Researcher: The target is a YozE SAM-like domain-containing protein from Streptomycetaceae, possibly just one domain of it. The site spans helical residues around P22–D25 and T57–R69, plus Y16 and the L19–G21 loop. The binder is a nanobody, numbered sequentially.

Target: MDYQQNRTFRAWLVSYAQLHGPLGDLARSVLDDPEWPQGADDLERCRARLVARGADTGALDTLEEAWERYRRGR

Starting design: QVQLQESGGGLEQAGDSLRLSCAASGLTFSTDNMGWFRQAPGKEREFVAYIRSKRGSTYYTNSVKGRFTISRDNAKNTVYLQMNSLKPEDTAVYYCARDKFIGLGLPDDDGAYWGQGTQVTVSS

Modeller: Every structure and effect here is computed, and none has been confirmed by experiment.

Researcher: What do R52L, Y59K and F101D do together in the binder?

Modeller: Computed binding goes down. R52 forms a salt bridge with target E65, Y59 hydrogen-bonds to target D25, and F101 rests against target R69. The variant cannot be placed reliably, and no single substitution can be blamed.

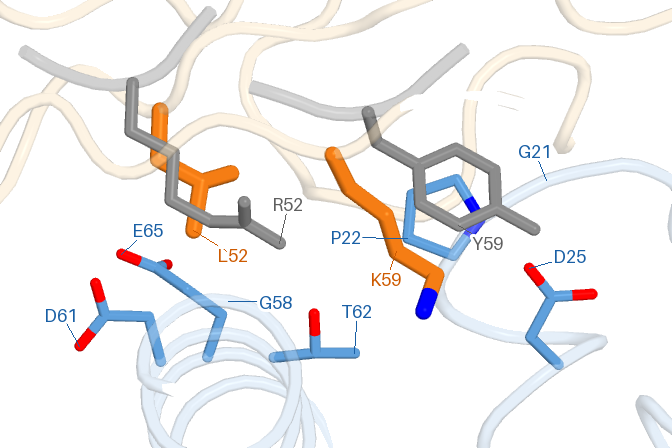
Y59K and R52L near target D25, D61 and E65, with old side chains gray, new ones orange and target residues blue. Throughout, dashed lines are the polar contacts of just the one model drawn; only those that persist from model to model count as bonds in the text.

Researcher: And S57R, in CDR2?

Modeller: It lowers computed binding. The serine hydrogen-bonds to target D61. Arginine might seem to suit that acid but could be too long; its placement is too uncertain to tell.

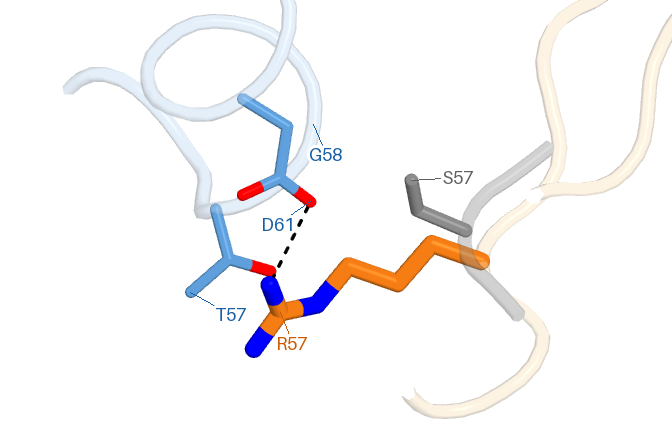
S57R beside target T57, G58 and D61.

Researcher: What about G103L, in CDR3?

Modeller: Computed binding holds about level, so the starting sequence remains the working design. The glycine only grazes target P22 and L23, and the leucine's contacts are uncertain.

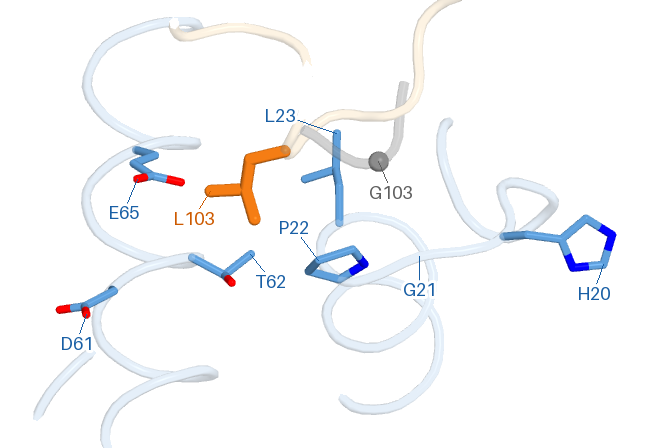
G103L laid onto the earlier design's pose, near target P22 and L23.

Researcher: Suppose R55I, F101R and L104V come together?

Modeller: Down goes computed binding. They remove R55's salt bridge to target D61, put a positive charge where F101 meets target R69, and shorten L104, which touches target L23 and R69. Any could matter, and the new arrangement is unresolved.

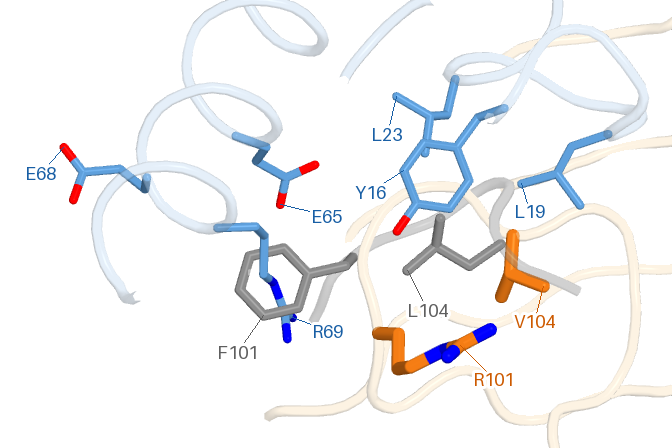
L104V and F101R near target L23, E65 and R69.

Researcher: How does R52F fare?

Modeller: Computed binding goes up sharply, and this becomes the working design. Arginine's salt bridge to target E65 and hydrogen bond to target T62 disappear, but the ring lies against target G58, D61, T62 and E65. Binder Y59 also reaches target G58. Despite its acids, this helix face apparently favors a broad, flat side chain.

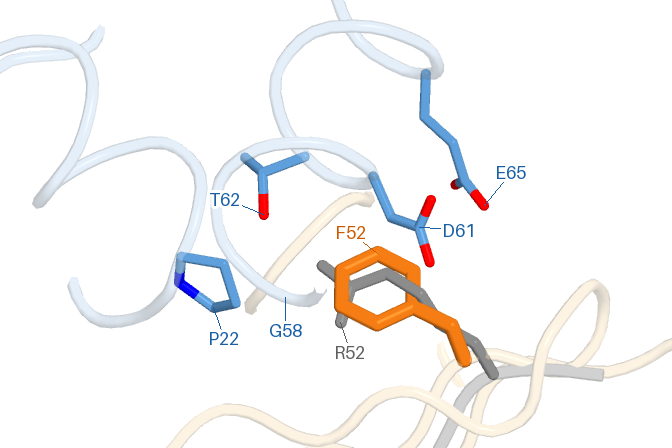
R52F with target G58, D61, T62 and E65.

Researcher: What does S57K do to that design?

Modeller: It sends computed binding far down. Serine touches target T57 and hydrogen-bonds to target D61, whereas the lysine variant has no dependable placement. As with arginine, length may outweigh a complementary charge.

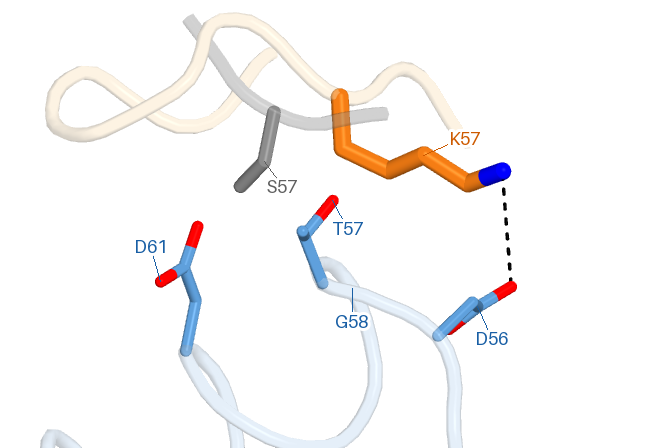
S57K near target T57 and D61.

Researcher: And F52L?

Modeller: Computed binding drops steeply. The ring's contacts from target G58 to E65 give way to an uncertain arrangement. Leucine is also hydrophobic, so phenylalanine's size or flatness probably matters.

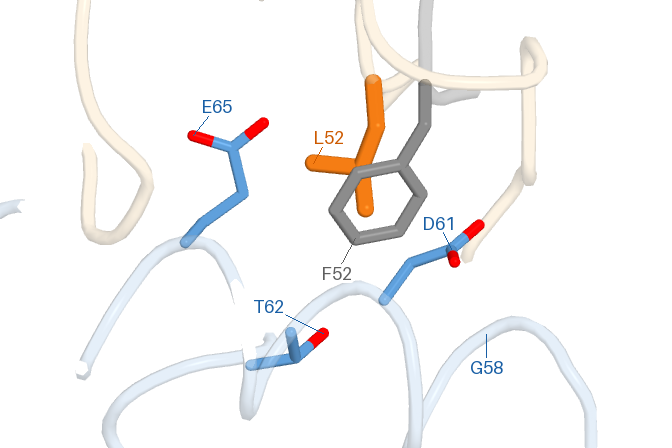
F52L facing target G58, D61, T62 and E65.

Researcher: What happens with Y59F?

Modeller: Computed binding goes down. The ring still meets target P22 and D25, but without the hydroxyl it cannot hydrogen-bond to D25, and binder F52 loses target G58. Gains elsewhere, including a salt bridge from binder D110 to target R74, apparently do not compensate.

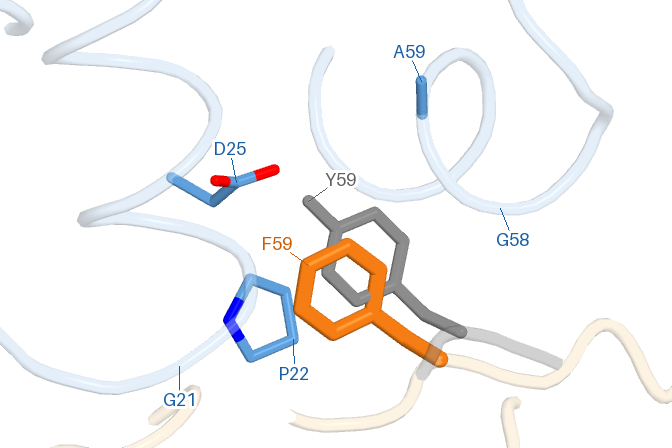
Y59F beside target G21, P22 and D25.

Researcher: And Y59W?

Modeller: Computed binding goes up, and the working design takes on W59. Tryptophan keeps the hydrogen bond to target D25 and the contact with P22, while trading target G58 for G21. Its ring NH can donate as tyrosine's hydroxyl does, and the larger ring probably covers this patch better.

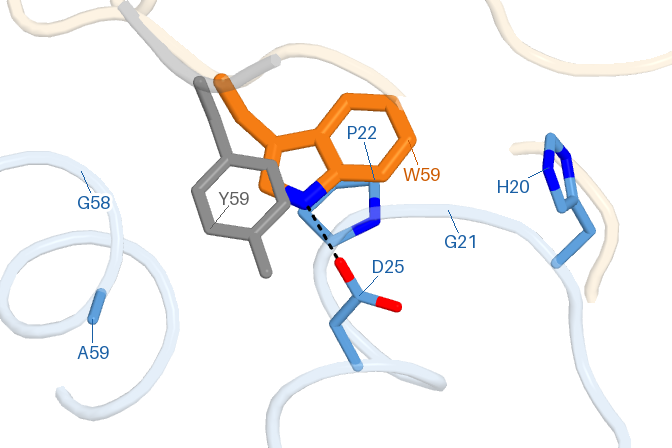
Y59W with target G21, P22 and D25.

Researcher: How does S57K behave alongside W59?

Modeller: Again computed binding falls a long way. Lysine lies against target T57 and D61, but loses serine's hydrogen bond and makes no salt bridge. Binder F52 also loses target G58, and binder I102 loses target L23, suggesting a wider disturbance.

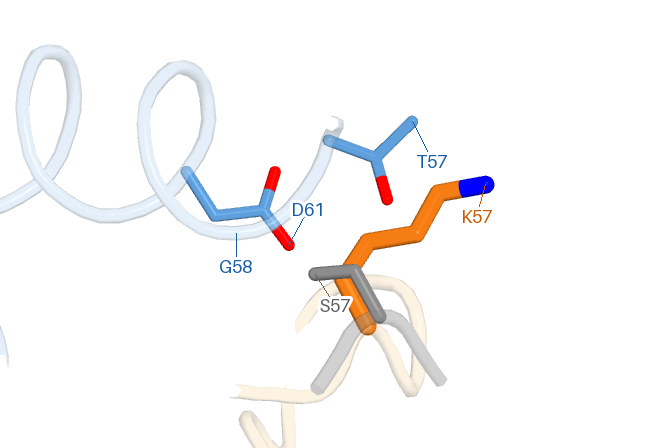
S57K alongside target T57, G58 and D61.

Researcher: What about S57N?

Modeller: Computed binding is essentially unchanged, and serine stays. Asparagine hydrogen-bonds to both target T57 and D61, while binder I102 loses target A66. A compact, neutral donor seems acceptable here, though the extra bond brings no evident benefit.

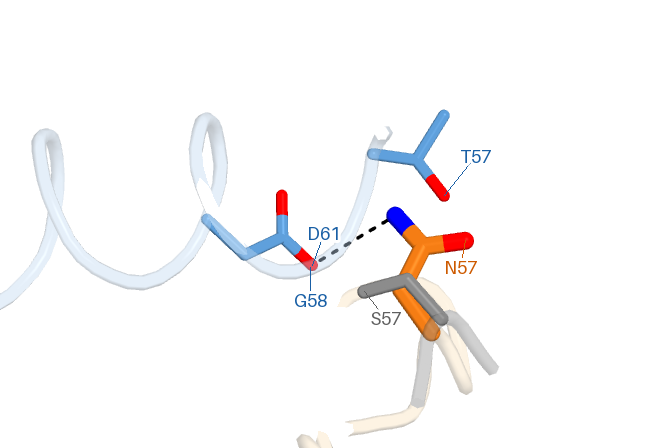
S57N next to target T57 and D61.

Researcher: Now S57T, W59Y and I102L together?

Modeller: That combination takes computed binding down. Threonine keeps the hydrogen bond to target D61, and tyrosine the one to target D25. In CDR3, isoleucine sits against target L23, T62, E65 and A66, whereas leucine only brushes target G21 and P22. That loss may contribute, but tyrosine is already the less favored ring at 59.

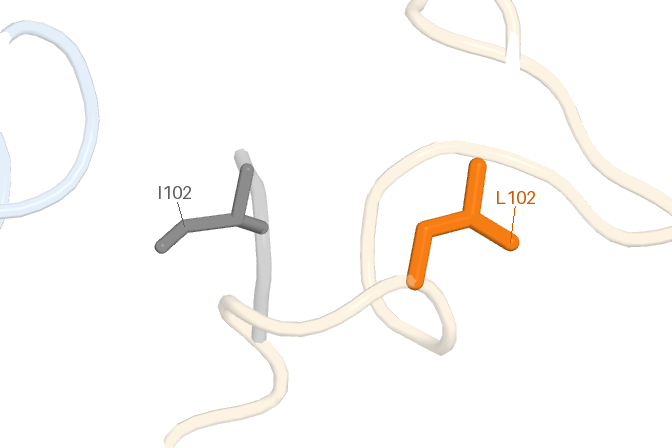
I102L with the old binder laid onto the new pose, and no target residue near enough to draw.

Researcher: And S57D?

Modeller: There is a large fall in computed binding. Aspartate hydrogen-bonds to target T57, but replaces serine's bond to target D61 with a close approach of two negative charges. Since the similarly sized asparagine is tolerated, repulsion is the likely cause.

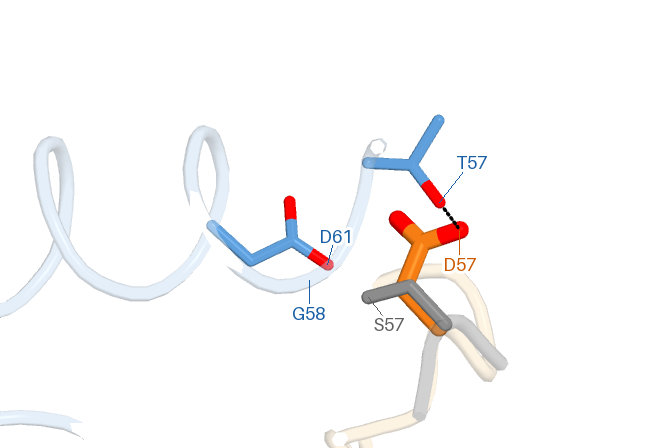
S57D near target T57, G58 and D61.

Researcher: What comes of K100P, I102L and L104G?

Modeller: Computed binding rises, and all three enter the working design. Positions 100 and 104 make no consistent target contact before or after, while 102 leaves the target L23–A66 patch for Y16. The nanobody settles differently: F101 gains target P22, and D99 forms a salt bridge with target R69, though it also nears the like-charged target E65. Binder N33 and F52 lose E65, and F52 also loses target G58. Proline restricts a backbone and glycine frees it, so the loop may be reshaped, but no substitution can take the credit alone.

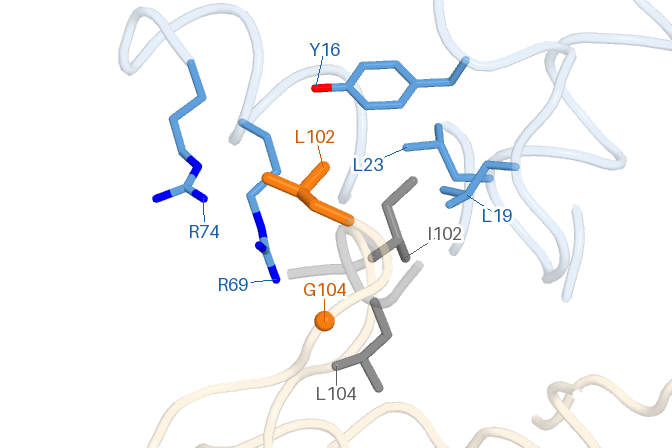
I102L and L104G near target Y16, L19 and L23, with the old binder laid onto the new pose.

Researcher: What does D99L do?

Modeller: It brings computed binding down. Leucine makes no lasting target contact, removing both the clash of charges with target E65 and the salt bridge to target R69. The nanobody moves, restoring those N33 and F52 contacts but pulling F101 off target P22, T62 and E65. The salt bridge may help hold CDR3 in place.

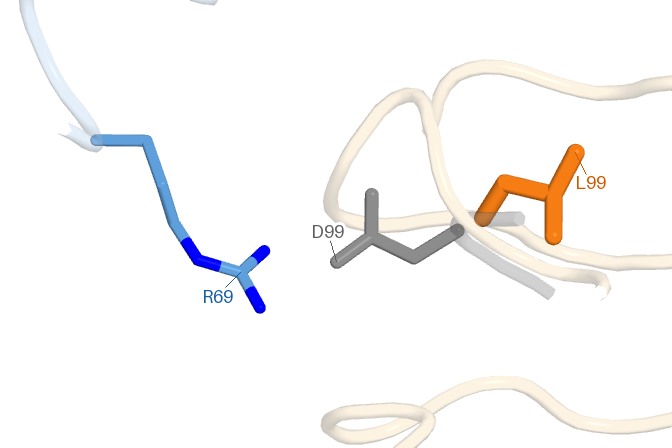
D99L beside target R69.

Researcher: And R55H, W59M and F101D?

Modeller: Computed binding goes down heavily. Histidine trades arginine's salt bridges to target D61 and E64 for a hydrogen bond to D61, and methionine loses target G21 and D25. F101 spans target P22, L23, T62, E65, A66 and R69, whereas aspartate makes only a backbone hydrogen bond to R69. The nanobody also repositions, and L102 leaves target Y16. These losses cannot be weighed separately.

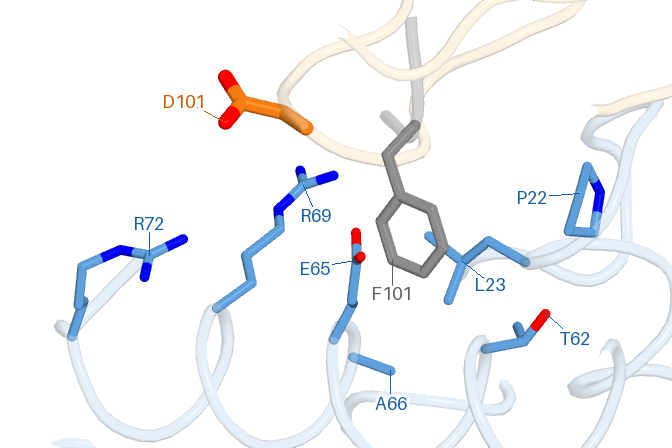
F101D with target P22, L23, T62, E65, A66 and R69.

Researcher: Which design comes out best overall?

Modeller: The one carrying R52F, Y59W, K100P, I102L and L104G. Its computed binding is far above the starting design's, and its interface is predicted with confidence.

Final design: QVQLQESGGGLEQAGDSLRLSCAASGLTFSTDNMGWFRQAPGKEREFVAYIFSKRGSTWYTNSVKGRFTISRDNAKNTVYLQMNSLKPEDTAVYYCARDPFLGGGLPDDDGAYWGQGTQVTVSS

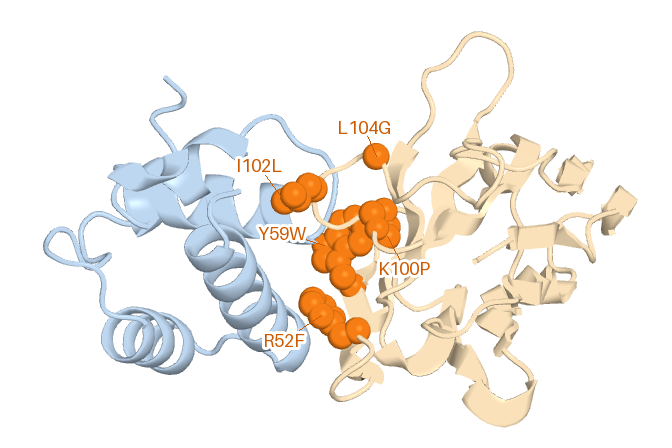
The whole final complex, with the target pale blue, the binder pale orange and side chains that differ from the start as orange spheres.

Researcher: So what does this target want from a binder?

Modeller: The predictions favor aromatic coverage with a few well-placed polar contacts. Position 52 suits phenylalanine against target D61 and T62. Position 59 suits a large ring that covers target G21 and P22 and donates a hydrogen bond to D25. Binder F47, Y50 and F101 also gather around target P22, with F101 extending across to the T62–R69 helix and L102 reaching target Y16, although their individual contributions are not isolated.

Position 57 needs a small, neutral donor for target D61, either serine or asparagine. D99 is favored opposite target R69, and R55 pairs with target D61 and E64, though it is never changed alone. The predictions argue against leucine at 52 or 99, a ring without a donor at 59, and charge of either sign at 57, even a positive one that looks complementary.